# Nanobody recognition of a Planctomycetota PilZ domain protein

One arginine distinguishes the site studied here on a PilZ domain-containing protein from Planctomycetota. It lies in a loop beside hydrophobic strand residues and forms a salt bridge with the starting binder, a 118-residue nanobody.

Target sequence: MKVKENDSDKRSNARLDLSLEISLPDQNGKTINISASGVYFEVITNDICAFAIGTTHPVKIAAITNTPGFEERKIRLNGNGCIVRSDIKEVTNRGNKLCIALKFKDVLGIVPNDI

Starting nanobody: QVQLVESGGGLVQAGGSLRLSCAASRSDVIIHIMGWYRQAPGKQRELVADIIGPDHLNYADSVKGRFTIARDNAKNTAYLQMNSLKPEDTAVYYCNALVLGDSLENLWGQGTQVTVSS

Predicted starting complex, target first:
């Protein structure tokens, strides 16, 4: 998705939600998008049953914000969510690519990213 | 589309106080990381204060002890209490936030002028 910018004053709004690292216990993936209510993400796995609809998972989502002229900020969004959709999009040599929709159960917490 | 709206700027004598506010234009969004930046004429923008989470507050050295950042989560509003104001604090003050609504966005407000006279 391409967004036209007007950056005449060195301030610009920026979308940050594409391809962020998302971590679940024993799995890492990449976000496709994130909203206040949930996250859509992909993982590659041979354990499809681990991502069954109705299961609840802790998630950690890493984001970096950049403000021109300032150091980047590394942050982590934390929460718990329930899987509401799990689709096999592709079978690869490294496993099944699943696209997963997870609905957040609570407002996400935010902390500086210690990692 | 969500907008951040600043208020509370104005003209004040040295030694006085002002309280700036920054709020989202929609109530159905979650605001994370709220911060205040300022830019004086002919100078680069600088970080004044930010609040990432309830226990993670940062201040520029030039404002420590005089400015206090606070957040009202129920109203999705950040405040900057500015006490013991000096002419050197004269600037346009901007709020910046990471906002989670239909997407995750880093947003800036329009700015509010603070002028401190001697």
């Amino acid at each position: 998705m391409k967004v036209k910018e007007n950056d005449s004053d060195k301030r610009s709004n920026a979308r940050l939600d594409l391809s962020l690292e998302i971590s679940l216990p024993d799995q890492n993936g990449k976000t496709i998008n994130i909203s206040a209510s949930g996250v859509y993400f992909e993982v590659i796995t041979n354990d499809i049953c681990a991502f069954a609809i109705g299961t609840t998972h802790p998630v950690k989502i890493a984001a970096i914000t950049n403000t021109p002229g300032f150091e980047e900020r590394k942050i982590r969004l934390n929460g718990n969510g329930c899987i509401v959709r799990s689709d096999i999009k592709e079978v690869t040599n490294r496993g099944n690519k699943l696209c997963i929709a997870l609905k957040f159960k609570d407002v996400l917490g935010i902390v500086p990213n210690d990692i | 589309q969500v907008q951040l709206v600043e208020s509370g700027g104005g003209l004040v004598q040295a030694g006085g106080s002002l309280r700036l506010s920054c709020a989202a234009s929609r109530s159905d969004v979650i605001i994370h990381i709220m911060g205040w930046y300022r830019q004086a004429p002919g100078k680069q923008r600088e970080l004044v204060a930010d609040i990432i989470g309830p226990d993670h507050l940062n201040y520029a050295d030039s404002v420590k002890g005089r400015f206090t950042i606070a957040r009202d989560n129920a109203k999705n509003t950040a405040y900057l209490q500015m006490n013991s104001l000096k002419p050197e604090d004269t600037a346009v003050y901007y709020c910046n936030a990471l906002v989670l609504g239909d997407s995750l966005e880093n947003l800036w407000g329009q700015g509010t002028q603070v002028t401190v006279s001697s």

Numbering is sequential along each chain and follows no antibody scheme. The arginine is target R73, and its partner is binder D50. Every structure is a prediction, and every binding outcome is computed from those structures rather than measured. Each trial mutates the current lead, and its mutations are carried forward only if they are predicted to improve binding.

## CDR3 along the target's loops and strands

The first trial is L98E/L100M. Binder L98 rests against target T65 and I75, while L100 covers target I34, S35 and A36. The predicted effect is strongly negative, and no reliable binding pose emerges. Placing a charge against a partly nonpolar surface may be costly, but the two mutations cannot be judged separately.

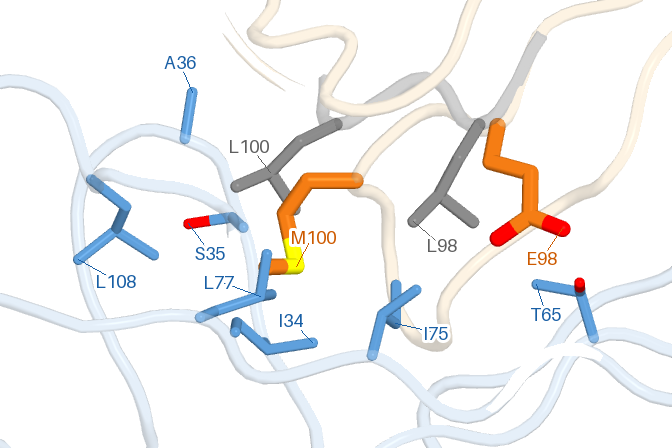
L98E/L100M is overlaid on the earlier pose near target I34, A36, T65 and I75, with old side chains gray, new ones orange and target residues blue. In every panel, a dashed line is a polar contact in that particular model; a bond that most other predictions lack is treated as absent in the text.

In S103K/L107F, the original serine touches target R15 and the leucine touches target N13. The pair is predicted to impair binding severely, leaving the complex without a dependable pose. Lysine could repel R15, or phenylalanine could crowd the loop around N13.

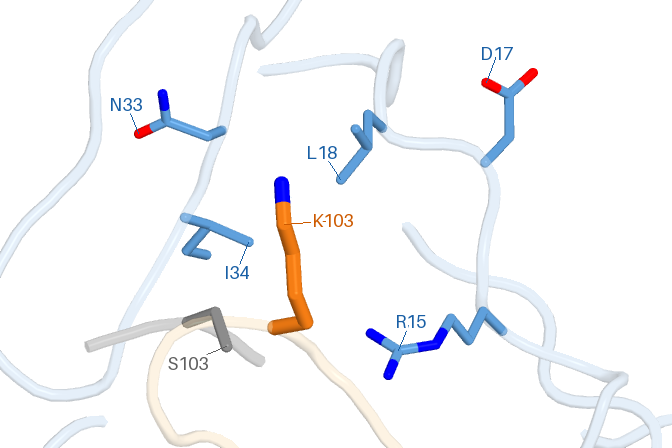
S103K is shown with target R15, D17 and L18.

E105D shortens an acidic side chain that lies against target R15. Its predicted effect is neutral, so E105 stays. The aspartate only grazes target A14, R15 and L16, suggesting that close packing by this side chain contributes little.

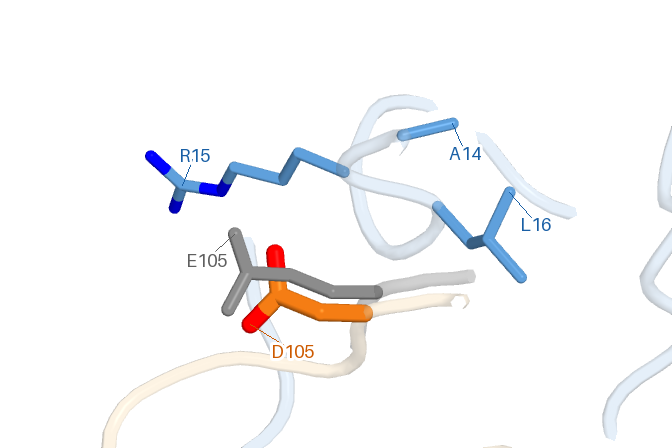
E105D is shown beside target A14, R15 and L16.

L100M/L104F alters the leucine over target I34 to A36 and another that contacts target L16, D17 and L77 and forms a backbone hydrogen bond with L16. A large negative effect is predicted. The pose shifts: M100 retains only A36, while F104 loses the backbone bond and meets target L18, I34 to A36, and L77. The ring may be competing for the surface that L100 occupied.

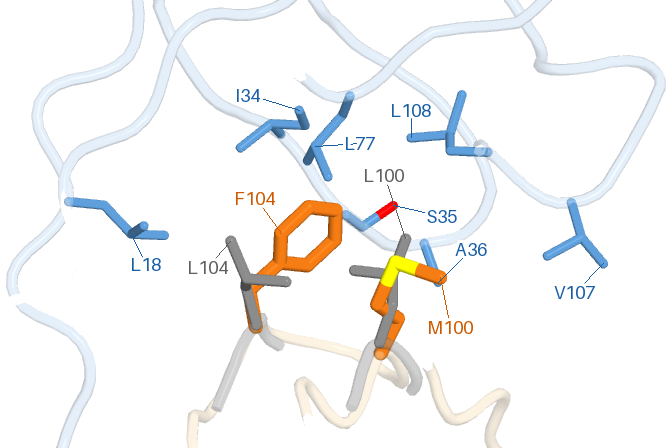
L100M/L104F is shown among target L18, I34, S35, A36 and L77.

## CDR2 and the target's C-terminal strand

P54K/H56Y replaces a proline with no persistent target contact and a histidine that sits on target P112. The pair is predicted to improve binding and becomes the current lead. K54 also makes no steady contact, whereas Y56 spans target V111 and P112. A larger aromatic ring suits these nonpolar residues and is the likelier cause, although the lysine's contribution is not isolated.

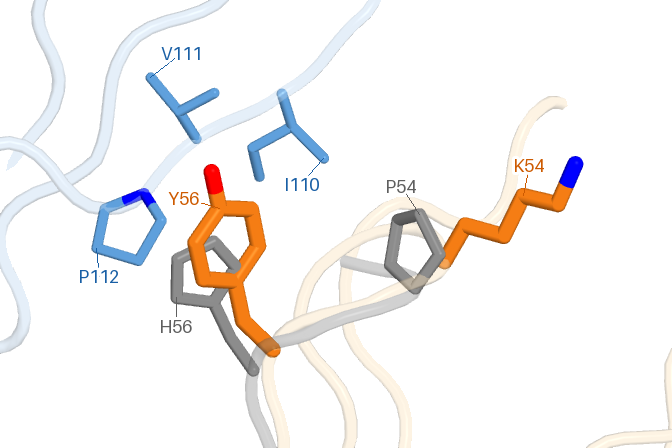
P54K/H56Y is shown with target I110, V111 and P112.

Y56D next exchanges that ring on target V111 and P112 for a short acid. The predicted effect is negative. D56 scarcely reaches P112, and a hydrogen bond between binder N106 and target T67 also disappears. Across histidine, tyrosine and aspartate, this position appears to reward coverage of the hydrophobic strand.

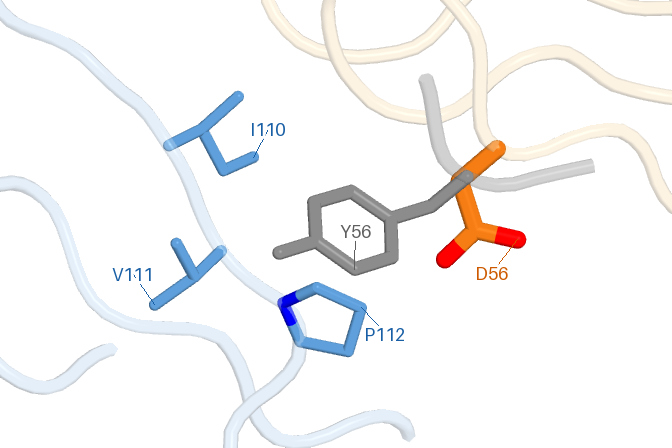
Y56D is shown next to target I110, V111 and P112.

## CDR1, CDR3 and the hydrophobic surface

In H32L/M34T, the histidine contacts target L77, L108 and I110, while the methionine has no steady partner. Here the predicted effect is positive, and both mutations join the current lead. L32 lies against target I75, L77 and I110, and T34 makes no lasting contact. Binder I33 and I52 also gain I75, and I52 gains target V111, although some contacts are lost, including a hydrogen bond from binder Y37 to target R73. Leucine plausibly fits this aliphatic patch better than polar histidine, but T34 could act indirectly.

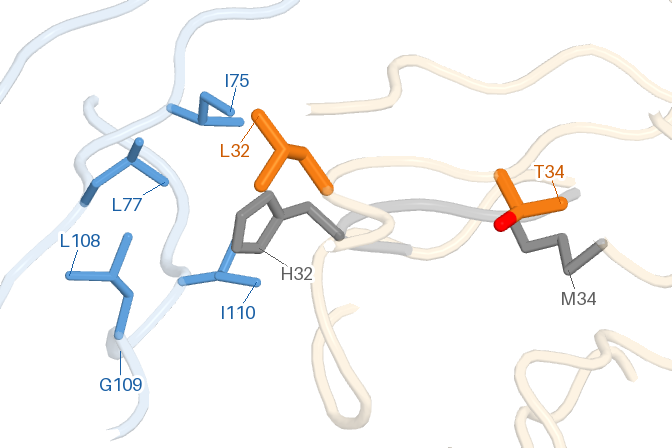
H32L/M34T is shown with target I75, L77, L108 and I110.

L104F is then tried alone, at a leucine that now meets target L16 through both packing and a backbone hydrogen bond. It is predicted to impair binding. The bond survives, but the ring turns toward target L18, L20 and I34, and binder E105 loses target R15. Reaching more hydrophobic residues apparently does not compensate for giving up the fit against L16.

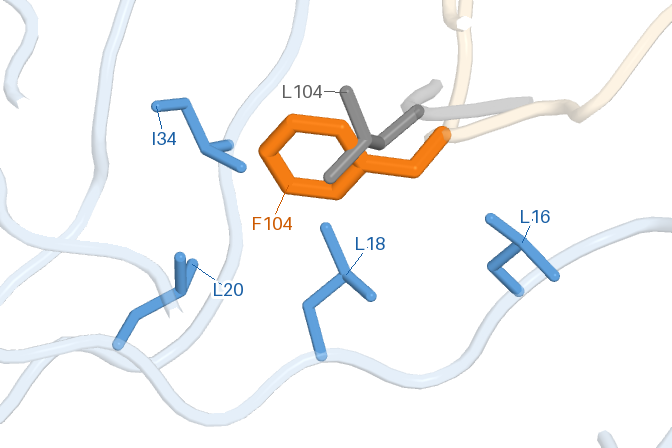
L104F is shown among target L16, L18, L20 and I34.

I31F enlarges a residue that only brushes target I110. Predicted binding is essentially unchanged, and the lead keeps I31. The phenylalanine remains just as peripheral, which probably explains the tolerance.

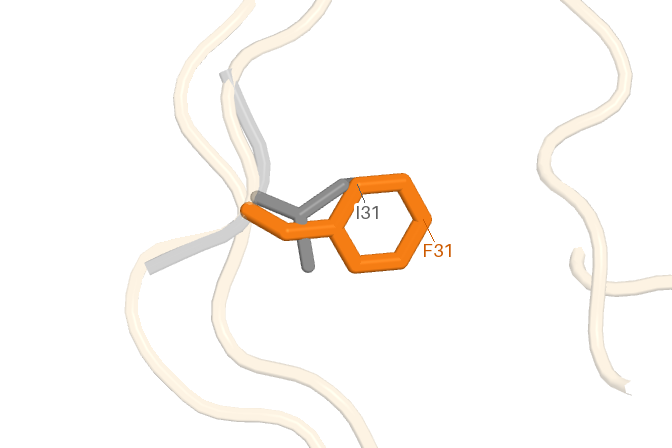
I31F is shown with no target residue close enough to be drawn.

I30L/N96R changes an isoleucine on target A36 and an asparagine in marginal contact with target T67. The pair has a negative predicted effect. L30 moves from A36 to target L108 and I110, R96 donates a hydrogen bond to target T65, and binder W108 gains one with the backbone of target K10. These contacts offer no clear explanation for the decline.

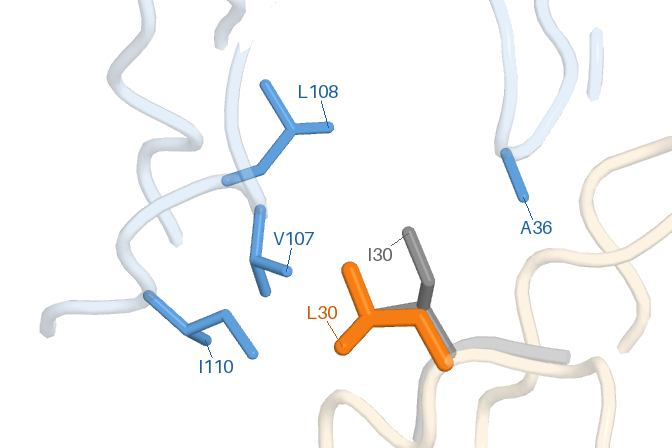
I30L is shown with target A36, V107, L108 and I110.

L32Y puts an aromatic ring where leucine meets target I75, L77 and I110. The mutation is predicted to impair binding. Y32 keeps L77 and I110, adds target L108 and hydrogen-bonds to its backbone, but gives up I75. Binder I33 also loses I75, and binder I52 and Y56 lose target V111. The ring seems to undo the neighboring packing that accompanies leucine.

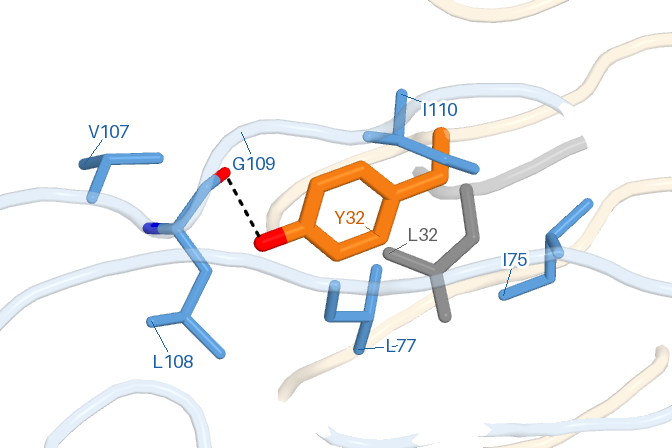
L32Y is shown with target I75, L77, L108 and I110.

## CDR3 between target R15 and A36

S103I/L104D replaces a serine that now hydrogen-bonds to target R15, together with the leucine on target L16. The predicted effect is strongly negative, with no trustworthy pose. Isoleucine lacks the serine's hydroxyl and aspartate brings charge to a hydrophobic contact, so either could be responsible.

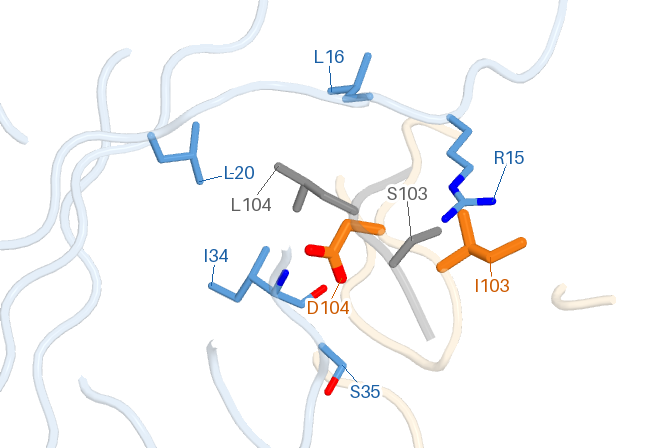
S103I/L104D is overlaid on the earlier pose near target R15, L16, L20 and I34.

D50I/L104H changes both the salt-bridge partner of target R73 and the leucine against target L16. Binding is predicted to be greatly impaired, and the model finds no convincing arrangement of the chains. Isoleucine cannot balance the arginine's charge, but position 104 is also sensitive, so the salt bridge's own worth remains uncertain.

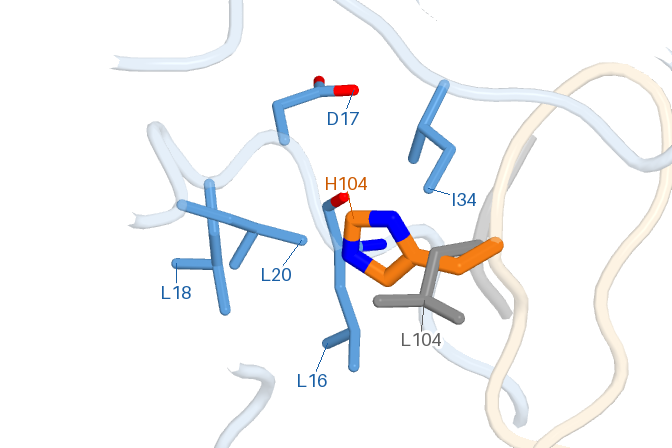
L104H is overlaid on the earlier pose near target L16, L18, L20 and I34.

L100Q/S103Q introduces glutamine at the residues that contact target I34 to A36 and target R15, respectively. This has a large negative predicted effect. Q100 barely reaches I34, Q103 has no stable partner, and binder E105 loses R15. The long polar side chains appear to replace neither the leucine's packing nor the serine's short-range hydrogen bond.

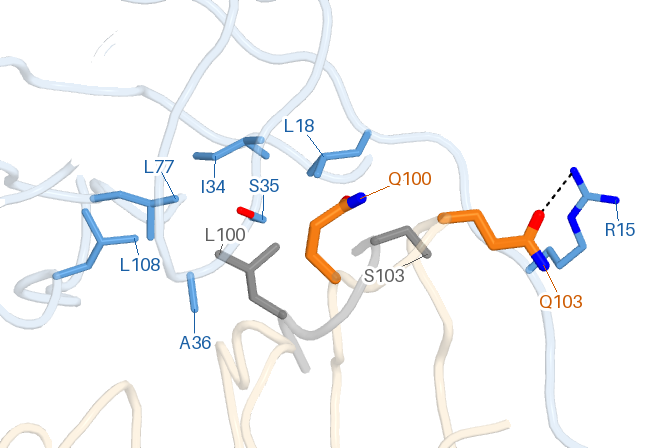
L100Q/S103Q is shown with target R15, I34, S35 and A36.

L100P changes only the leucine over target I34, S35 and A36. It is predicted to impair binding sharply. The pose shifts, proline retains only I34, and the backbone hydrogen bond between binder G101 and target A36 is lost. Binder I30 moves onto I34 and S35. Proline's restricted backbone and short reach probably both disturb this part of the loop.

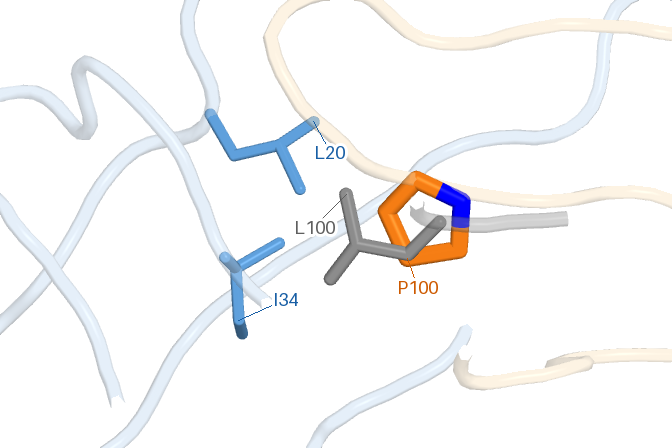
L100P is shown near target L20 and I34, with the old binder overlaid on the new pose.

L100A/D102G trims the same leucine and an aspartate that lightly touches target I34 and S35. The predicted effect is strongly negative. A100 only skims I34, and binder G101 again loses its bond to target A36, although new backbone bonds link binder G102 to I34 and binder D28 to A36. Glycine may loosen the loop, but the results at position 100 together suggest that leucine's size and shape help hold it in register.

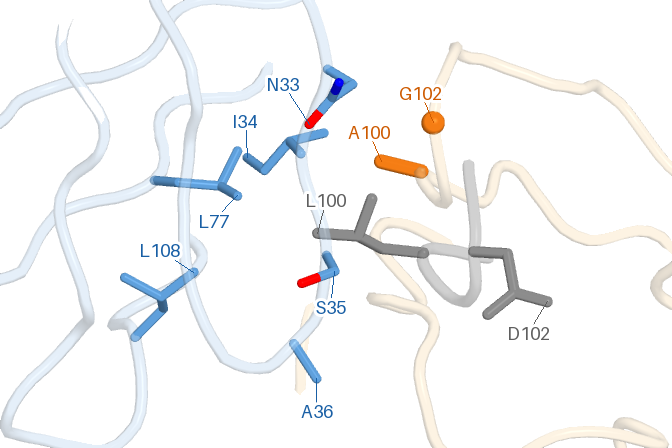
L100A/D102G is shown with target N33, I34, S35 and A36.

## The surface around target I75 and T65

D28K/L32F reverses a charge at the fringe of target A36 and replaces the leucine on target I75, L77 and I110. The pair is predicted to impair binding substantially. K28 stays at the fringe, while F32 keeps only L77, and binder R45 loses target F70. Like histidine and tyrosine, phenylalanine misses I75, which suggests a poor fit for rings here, though the charge reversal may add to the loss.

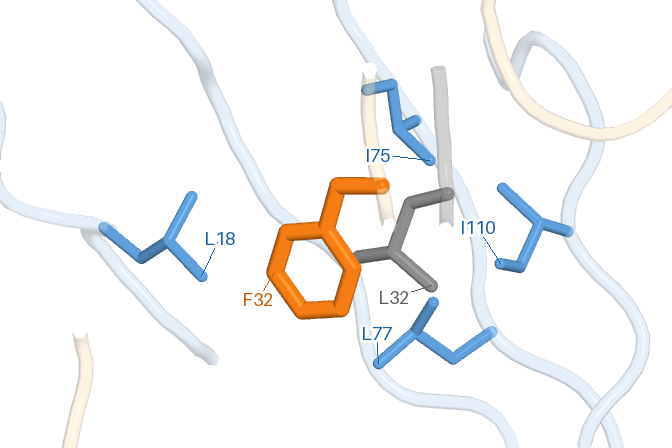
L32F is shown with target L18, I75, L77 and I110.

L98Y lengthens a side chain that in the current lead rests on target T65. Its predicted effect is positive, and it is carried forward. Y98 keeps T65, reaches target L16, and hydrogen-bonds to the backbone of target N66 and T67 and to the T67 side chain, while binder L32 loses target I110. Tyrosine probably succeeds by combining nonpolar packing with an uncharged hydroxyl that reaches the loop, a combination that neither leucine nor glutamate offers.

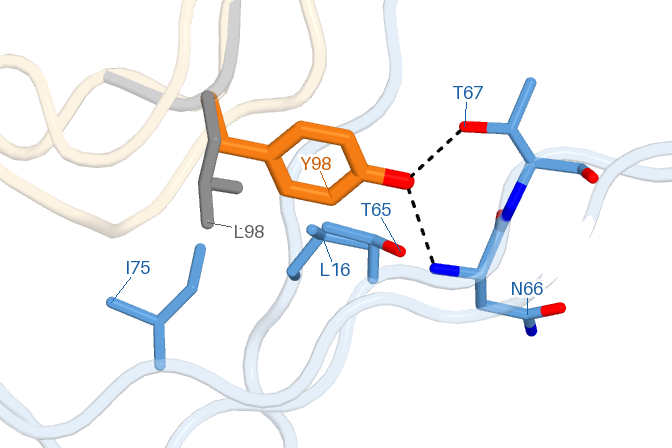
L98Y is shown with target L16, T65, N66, T67 and I75.

## What the target wants from a binder

The best design carries H32L/M34T/P54K/H56Y/L98Y. It is predicted to bind far better than the starting nanobody, and its interface is modelled with confidence.

Final nanobody: QVQLVESGGGLVQAGGSLRLSCAASRSDVIILITGWYRQAPGKQRELVADIIGKDYLNYADSVKGRFTIARDNAKNTAYLQMNSLKPEDTAVYYCNAYVLGDSLENLWGQGTQVTVSS

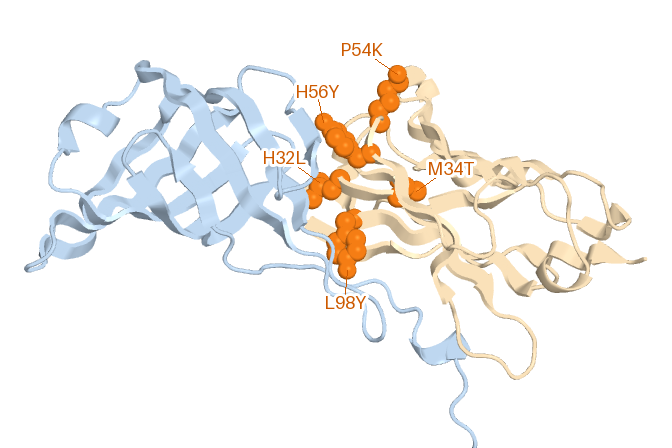
The final complex is shown with the target pale blue, the binder pale orange and side chains that differ from the start as orange spheres.

The predictions favor a CDR3 that keeps its backbone hydrogen bonds, from binder G101, L104 and N106 to target A36, L16 and A14, respectively. Leucine is preferred at binder position 100, over target I34 to A36, and at 104, against target L16. Tyrosine at 98 suits the partly polar surface from target T65 to T67. Serine at 103 beside target R15 and aspartate at 50 opposite target R73 are worth retaining, although neither is mutated alone.

On the hydrophobic strands, the predictions favor aliphatic binder residues L32, I33 and I52 around target I75, and an aromatic side chain at binder position 56 over target V111 and P112. Binder positions 31 and 105 tolerate the changes tried. The choices to avoid are rings at 32 and 104, a short acid at 56, replacement of L100, and probably charge at 98 or 104. Added hydrogen bonds or hydrophobic contacts bring no predicted benefit in these trials when they displace the fit of those key leucines.